Side-chain replacements in a nanobody against Campylobacter GrpE

Target, the Campylobacter protein GrpE: MSEDTNKNENVDNIPDNFDDNVSFTKLNEDVKDELALAKESLMRATADFENIKKRLEREKGEAVKFANESFARDLLPVIDALEIASNLQSGDDEIANKIKDGINLTIEQFKKCFEKYGIKEIRTDAEFNPEFHNAINYIESDEVESGKIAAVYQKGYLYNDRVLRPSMVVIAK

Starting nanobody, numbered sequentially rather than by an antibody scheme: QVQLQESGGGLVQPGGSLRLSCAASGSISLFLALGWYRQPPGKQREWVATIINNGKTLYADSVKGRFAISRDNAKNTVYLQMNDLKPEDTAVYYCNAISQFSESWGQGTQVTVSS

A model of the two together, with the target as the first chain:
Amino acid sequence: MSEDTNKNENVDNIPDNFDDNVSFTKLNEDVKDELALAKESLMRATADFENIKKRLEREKGEAVKFANESFARDLLPVIDALEIASNLQSGDDEIANKIKDGINLTIEQFKKCFEKYGIKEIRTDAEFNPEFHNAINYIESDEVESGKIAAVYQKGYLYNDRVLRPSMVVIAK
Amino acid sequence: QVQLQESGGGLVQPGGSLRLSCAASGSISLFLALGWYRQPPGKQREWVATIINNGKTLYADSVKGRFAISRDNAKNTVYLQMNDLKPEDTAVYYCNAISQFSESWGQGTQVTVSS
Repeated sequence: MSEDTNKNENVDNIPDNFDDNVSFTKLNEDVKDELALAKESLMRATADFENIKKRLEREKGEAVKFANESFARDLLPVIDALEIASNLQSGDDEIANKIKDGINLTIEQFKKCFEKYGIKEIRTDAEFNPEFHNAINYIESDEVESGKIAAVYQKGYLYNDRVLRPSMVVIAK
Repeated sequence: QVQLQESGGGLVQPGGSLRLSCAASGSISLFLALGWYRQPPGKQREWVATIINNGKTLYADSVKGRFAISRDNAKNTVYLQMNDLKPEDTAVYYCNAISQFSESWGQGTQVTVSS
């Protein structure tokens, strides 16, 4: 590339101010400026991509962790009905008592399955906590300390760290 | 939803007894809780007694030892035996049932304790 040449043409009727080396130098500076802008834009896009990737990985982890939440909630009436049935009075009826034994075994299998999937019964042996318990009624009781749970109408459950269903309880005043 | 209908209310003298019945339109065997509430004249409704699905009975202090809640699953009926009635027991008595899906109330039966 050189050219030396014959800048004769630079001398020919073309005004010197029209084109000298400033034009070439400016083009090289413009290309360097565009490269710097492109590099900066690429770095920003890369950072955005990594942020999006991290967000999507978190969202995927939560989706997998809680994939069964709605299904688990819909199973709660089933275990509720089993527990109610296991509490029915059957007296000395041998067939009914054998059926209740089978129901109790089924309940134990439900509990094992629940534990495997992070489903735990909410504690009701301590003080009332509105995050975990839904108070249906308040009663005067000389058997239970004021502010404690006096009875459980319906068990509540956690799914991992979420309340799947609060316990339905009665509070001693 | 199950429908509840109370009966057995009436006028009684102080110290007398009444037995309220609450007939359900369906099986009561699988309800979580069955109970009685009352609304005295000009006052808010108040809790009286509950029987839970495990057979445990709970009573308001004002009625302990005088009232007894029970149920007959074969007849789908809840009872409230009220003994040693006092004028302050005068109220409309309501049957209440709590299931997995809903809470149901009866229409009420008037109990009046007056000389």

All structures and outcomes described here are computed predictions, and none has been measured in the laboratory.

1. The first variant changes Asn53 to Ile in the nanobody's CDR2, where the asparagine lies against target Ile84. It comes out behind the starting design in the prediction and is dropped. No reliable binding position emerges, so it is unclear why a hydrophobic side chain fares poorly beside a hydrophobic partner.

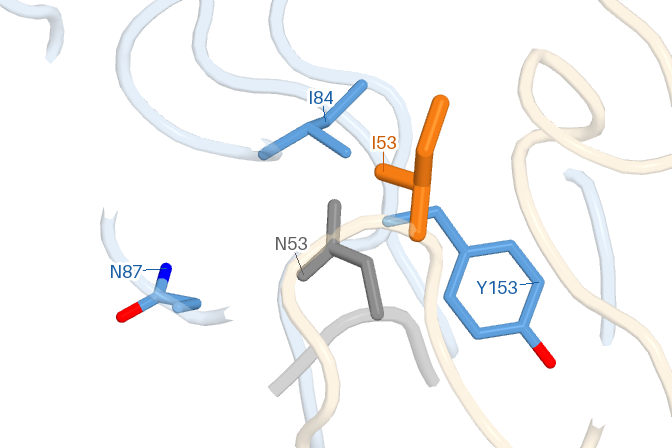
Asn53 to Ile, with the old side chain in gray, the new one in orange and target Ile84, Asn87 and Tyr153 in blue. Each close-up shows one of several predicted models, with close polar atoms joined by dashes; the text counts only contacts that most of the models share.

2. Phe31 to Leu alters a CDR1 residue that only grazes target Ile84. The prediction is about level, and the starting design remains the current lead. Leucine makes the same marginal contact, which suggests that the ring contributes little.

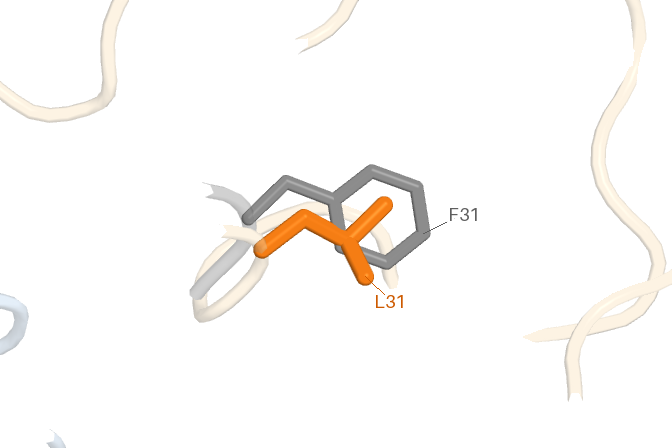
Phe31 to Leu, with no target residue near enough to be drawn.

3. Leu32 to Trp enlarges a CDR1 side chain that rests on target Ile84 and Gln154. This variant comes out ahead in the prediction and becomes the current lead. Trp32 spans target Ile136, Tyr153, Gln154 and Met168, a largely nonpolar patch that its broad ring probably covers better than leucine can.

Elsewhere, framework Tyr37 gains a hydrogen bond to target Asn137, and framework Lys64 a salt bridge to target Glu143. In exchange, binder Trp47 leaves target Asn137, binder Thr50 loses its hydrogen bond and packing with target Tyr153, and binder Asp61 approaches the like charge of target Asp142.

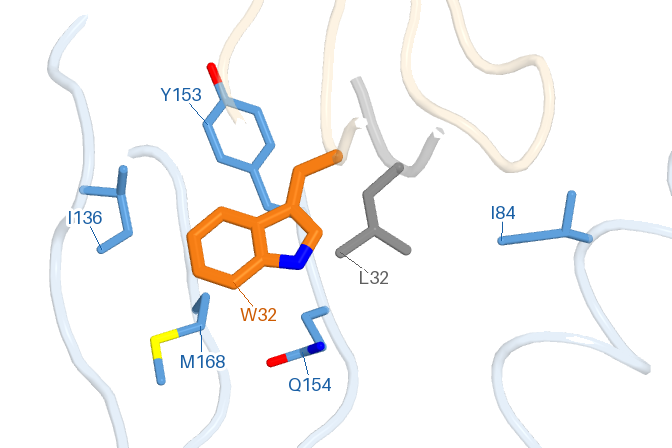
Leu32 to Trp, with target Ile84, Ile136, Tyr153, Gln154 and Met168.

4. In CDR2, Leu58 to Phe replaces a residue in contact with target Ile139. The prediction puts it behind the current lead, so leucine stays. The ring keeps that contact and reaches target Ala151, while binder Asp61 gains a backbone hydrogen bond to target Glu140 but nears its negative charge. Binder Trp32 and Asn53 lose target Ile136 and Ile84 respectively, and binder Lys56 loses its hydrogen bond to the target's Ala150 backbone. The larger ring may shift the nanobody at a net cost.

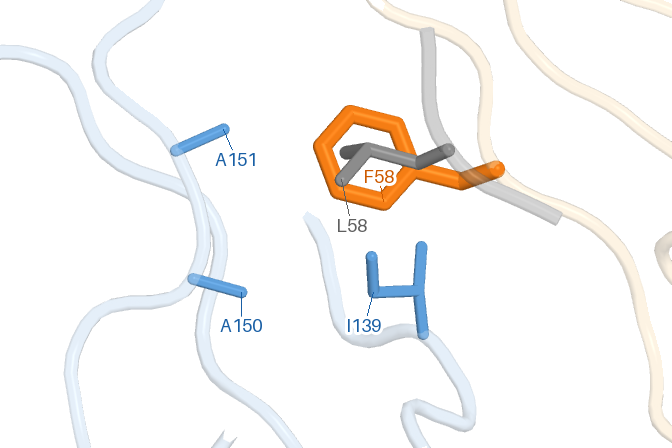
Leu58 to Phe, with target Ile139, Ala150 and Ala151.

5. Asn53 to Ser shortens the polar CDR2 side chain next to target Ile84. The variant falls behind in the prediction and is set aside. Serine still meets Ile84, but binder Trp32 no longer sits against target Tyr153. Taken with the isoleucine result, this hints that asparagine helps position the surrounding loops.

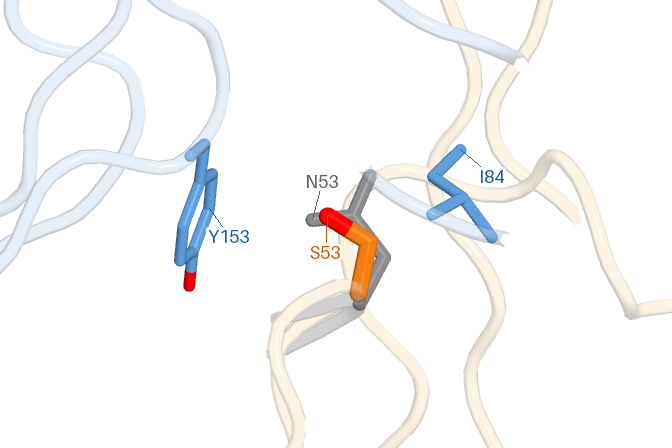
Asn53 to Ser, with target Ile84 and Tyr153.

6. Ala33 to Phe puts a ring in CDR1 where a methyl group meets target Tyr153. It comes out far behind in the prediction, and alanine is retained. The complex cannot be modelled with confidence, plausibly because there is too little room for the ring.

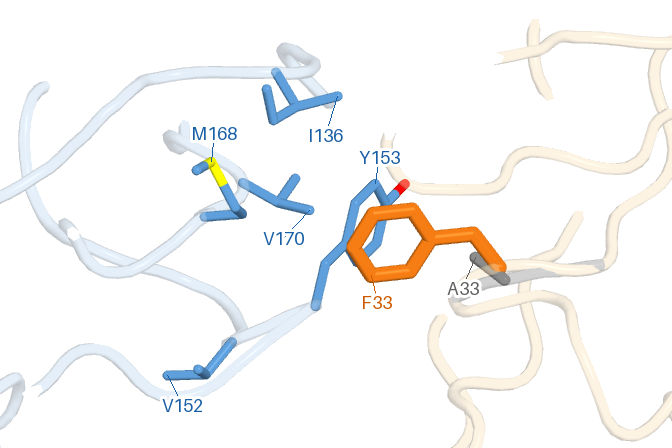
Ala33 to Phe, laid onto the earlier design's pose, with target Ile136, Val152, Tyr153, Met168 and Val170.

7. Ile52 to Thr changes a CDR2 residue that also leans on target Tyr153. In the prediction, the current lead stays ahead. Threonine preserves the contact, but being smaller and more polar, it probably offers the aromatic ring a poorer surface.

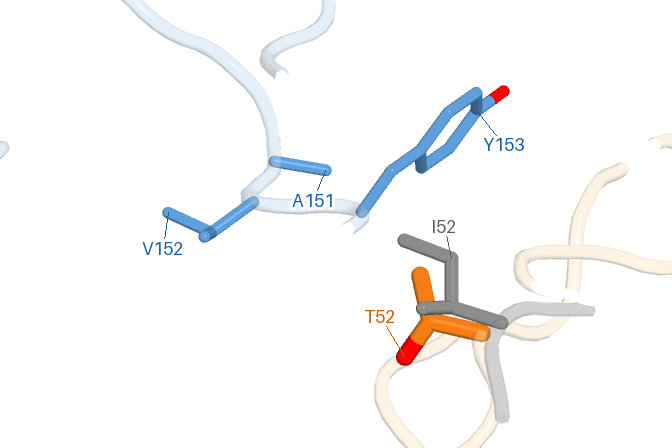
Ile52 to Thr, with target Ala151, Val152 and Tyr153.

8. This variant combines Ser29 to Arg in CDR1 with Ile98 to Phe in CDR3. The serine brushes target Ile84, and the isoleucine lightly contacts target Ile136, Asn137 and Tyr153. The pair lands far behind in the prediction and is discarded. No dependable arrangement is found. Added bulk or the new charge could be responsible, and neither replacement can be singled out.

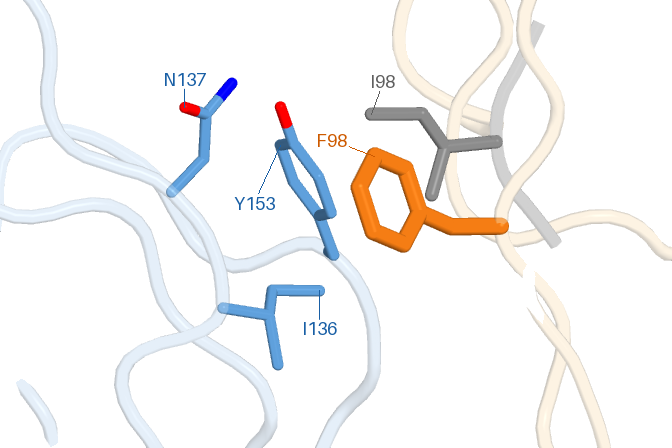
Ile98 to Phe, with target Ile136, Asn137 and Tyr153.

9. Trp32 to Ser is paired with Ile52 to Tyr. Both old residues contact target Tyr153, and the tryptophan also covers target Ile136, Gln154 and Met168. The prediction places this variant far behind, leaving the current lead unchanged. Its placement on the target is uncertain. Losing the tryptophan ring is a likely cause, although crowding by the new tyrosine may contribute.

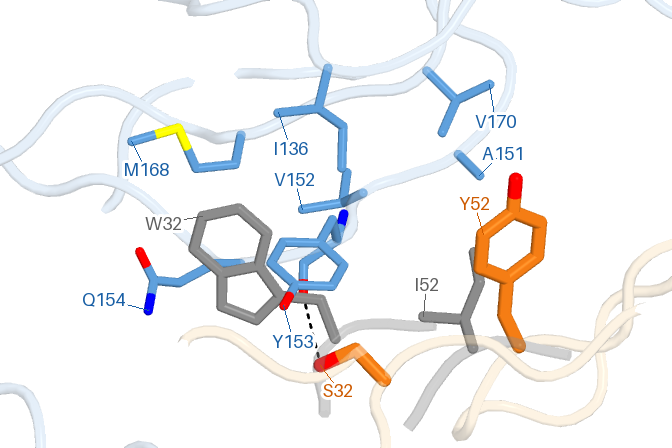
Trp32 to Ser and Ile52 to Tyr, with target residues including Ile136, Tyr153, Gln154 and Met168.

10. Ser29 to Leu and Leu30 to Phe change adjacent CDR1 residues. In the current lead, the serine only skims target Ile84 and the leucine has no consistent partner. Together they come out ahead in the prediction, and both are carried forward. Both new side chains lie against Ile84, and Phe30 also reaches target Ala81. Burying this nonpolar face of a target helix probably explains the gain, though each replacement's share is unknown.

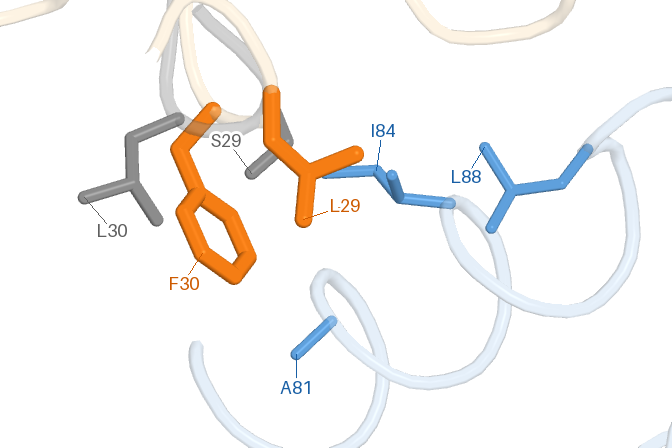
Ser29 to Leu and Leu30 to Phe, with target Ala81, Ile84 and Leu88.

11. Thr50 to Gln lengthens a CDR2 residue that lost its hold on the target in variant 3. The result is ahead in the prediction and becomes the current lead. Gln50 both rests against target Tyr153 and hydrogen-bonds to it. Its longer reach appears to recover the interactions that threonine made in the starting design.

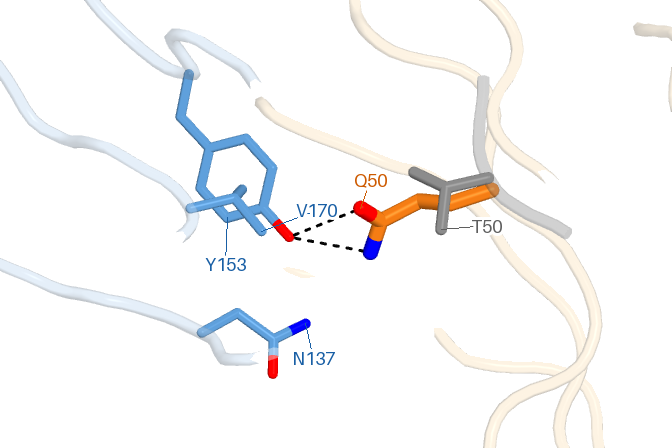
Thr50 to Gln, with target Asn137, Tyr153 and Val170.

12. In CDR3, Gln100 to Ser shortens a residue now in glancing contact with target Gln154. The variant comes out far behind in the prediction and is not kept. Serine forms a hydrogen bond to Gln154, while binder Asp61 loses its bond to the backbone of target Asp142. This exchange does not readily explain so large a setback.

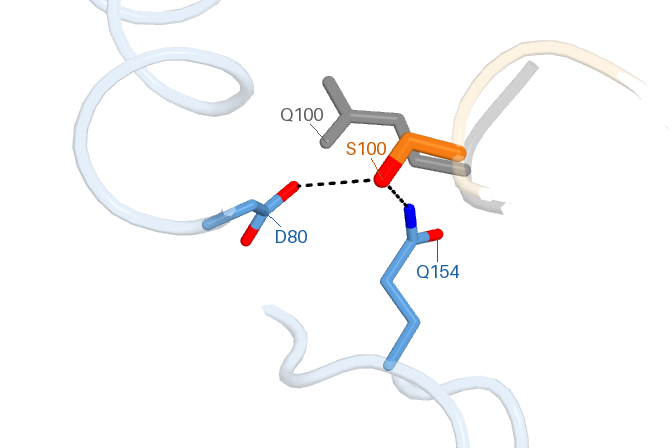
Gln100 to Ser, with the old binder laid onto the new pose and target Asp80 and Gln154 drawn.

13. Trp32 to Tyr places a smaller aromatic residue where tryptophan covers target Ile136, Tyr153, Gln154 and Met168. The current lead remains far ahead in the prediction. Tyrosine adds a hydrogen bond to Gln154 and keeps the other contacts except Ile136. The breadth of the nonpolar ring seems to matter more here than an extra polar bond.

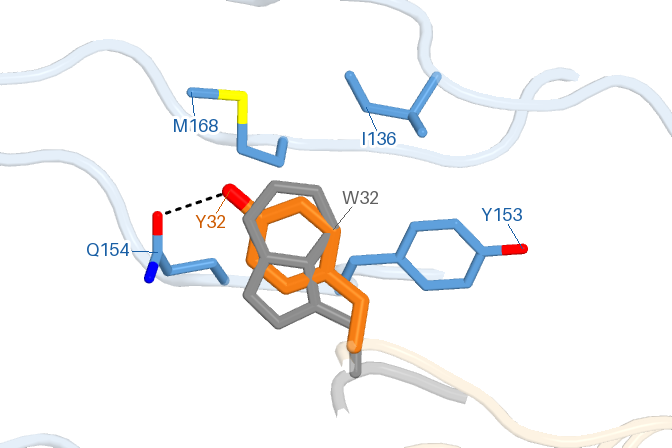
Trp32 to Tyr, with target Ile136, Tyr153, Gln154 and Met168.

14. Trp32 to Leu returns the starting residue to that same target patch. It too finishes far behind in the prediction, so tryptophan stays. Leucine retains only target Gln154, binder Leu58 separates from target Ile139, and binder Asp61 loses its bond to the target's Asp142 backbone. These distant losses suggest that tryptophan helps seat the whole nanobody.

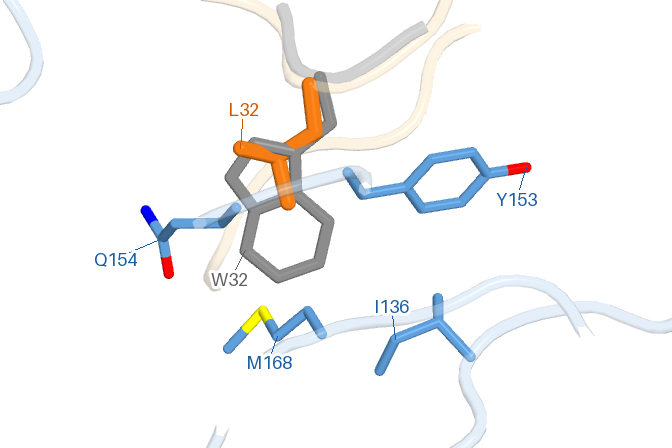
Trp32 to Leu, with target Ile136, Tyr153, Gln154 and Met168.

15. Leu58 to His introduces a polar ring where leucine meets target Ile139. The prediction is roughly even, and the current lead is retained. Histidine keeps the contact. Binder Trp47 and Asp61 engage target Glu140, and binder Asn53 bonds to the backbone of target Tyr153, while hydrogen bonds to the target backbone at Ala150 and Asp142 disappear. The gains and losses apparently cancel.

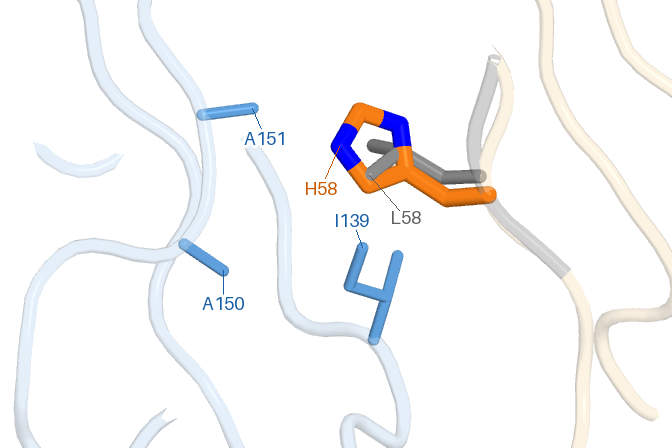
Leu58 to His, with target Ile139, Ala150 and Ala151.

16. Ala33 to Leu extends the small CDR1 residue facing target Tyr153. This leaves the variant far behind in the prediction, and it is dropped. Leucine touches Tyr153, but binder Gln50 and Ile98 both lose it, with Gln50 bonding to target Asn137 instead. Binder Asn53 gains a bond to the Tyr153 backbone, evidently without compensating. As with phenylalanine, the extra volume probably crowds the site.

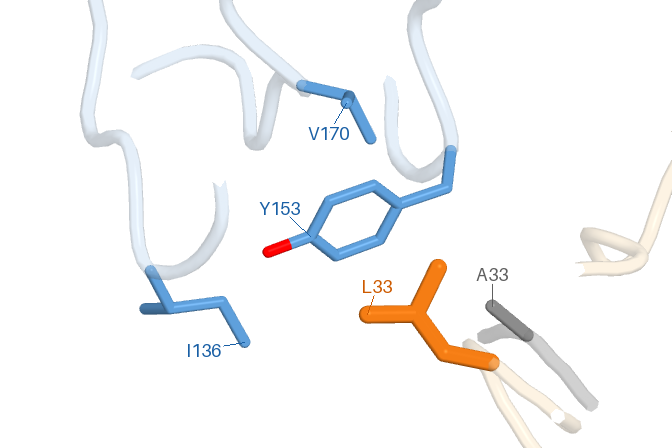
Ala33 to Leu, with target Ile136, Tyr153 and Val170.

17. Ile98 to Val and Gln100 to Ser trim CDR3, where the isoleucine now sits against target Tyr153 and the glutamine grazes target Gln154. The pair comes out far behind in the prediction and is not adopted. The model gives no trustworthy contacts. Because Gln100 to Ser is already very costly alone, the effect of valine remains unresolved.

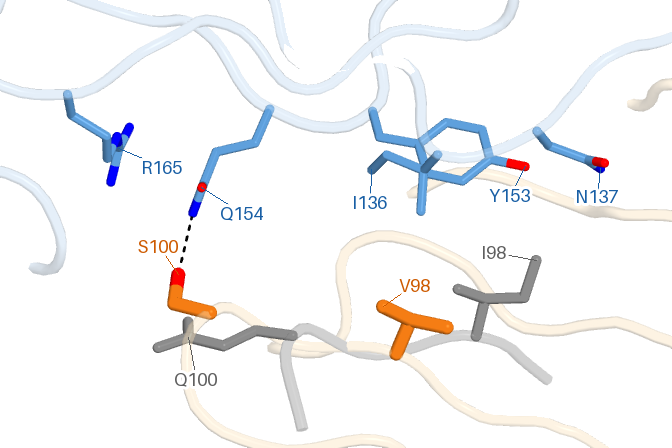
Ile98 to Val and Gln100 to Ser, with target Ile136, Asn137, Tyr153, Gln154 and Arg165.

18. Phe101 to Asn changes a CDR3 residue with no persistent target contact. It comes out about level in the prediction, and phenylalanine is kept. Asparagine also finds no regular partner, consistent with a position outside the interface.

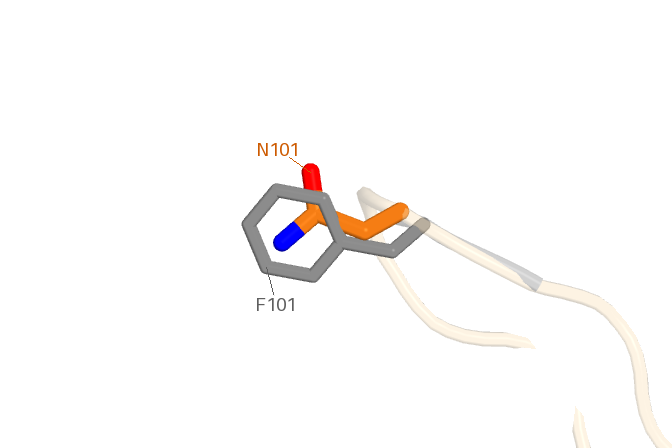
Phe101 to Asn, with no target residue near enough to be drawn.

The best design overall is variant 11, which carries Ser29 to Leu, Leu30 to Phe, Leu32 to Trp and Thr50 to Gln. It comes out far ahead of the starting nanobody in the prediction, and its interface is modelled with confidence.

Final sequence: QVQLQESGGGLVQPGGSLRLSCAASGSILFFWALGWYRQPPGKQREWVAQIINNGKTLYADSVKGRFAISRDNAKNTVYLQMNDLKPEDTAVYYCNAISQFSESWGQGTQVTVSS

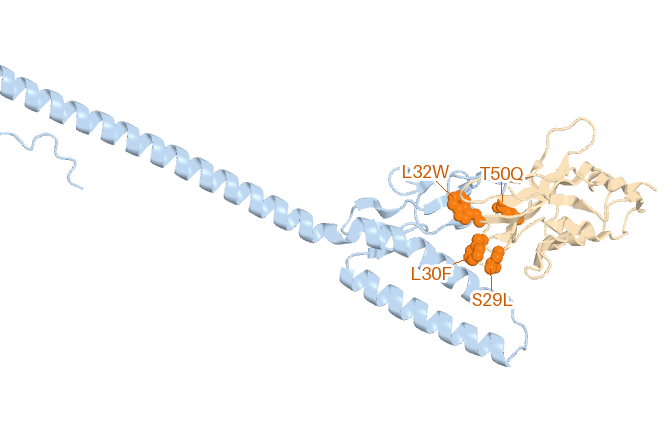
The final complex, with the target in pale blue, the binder in pale orange and side chains that differ from the start as orange spheres.

Against this target, the predictions favor a close fit around GrpE's Tyr153. On the binder, that means a broad tryptophan at 32 that also reaches target Ile136, Gln154 and Met168, a small alanine at 33, a hydrogen-bonding glutamine at 50 and a nonpolar isoleucine at 52. Binder Ile98 joins this cluster, though it is never varied alone. The predictions also favor the hydrophobic pair Leu29 and Phe30 against the target helix bearing Ala81 and Ile84.

The rest of the modelled interface relies on binder Trp47 and Leu58 against target Ile139, with polar links from binder Tyr37, Lys56, Asp61 and Lys64 to target Asn137, Ala150, Asp142 and Glu143 respectively. The binder tolerates leucine at 31, histidine at 58 and asparagine at 101, while Asn53 and Gln100 are preferred over the alternatives tried, for reasons the contacts leave unclear. The predictions argue against a smaller residue at 32, bulk at 33, threonine at 52 and phenylalanine at 58, and they suggest judging any new contact by what it displaces elsewhere.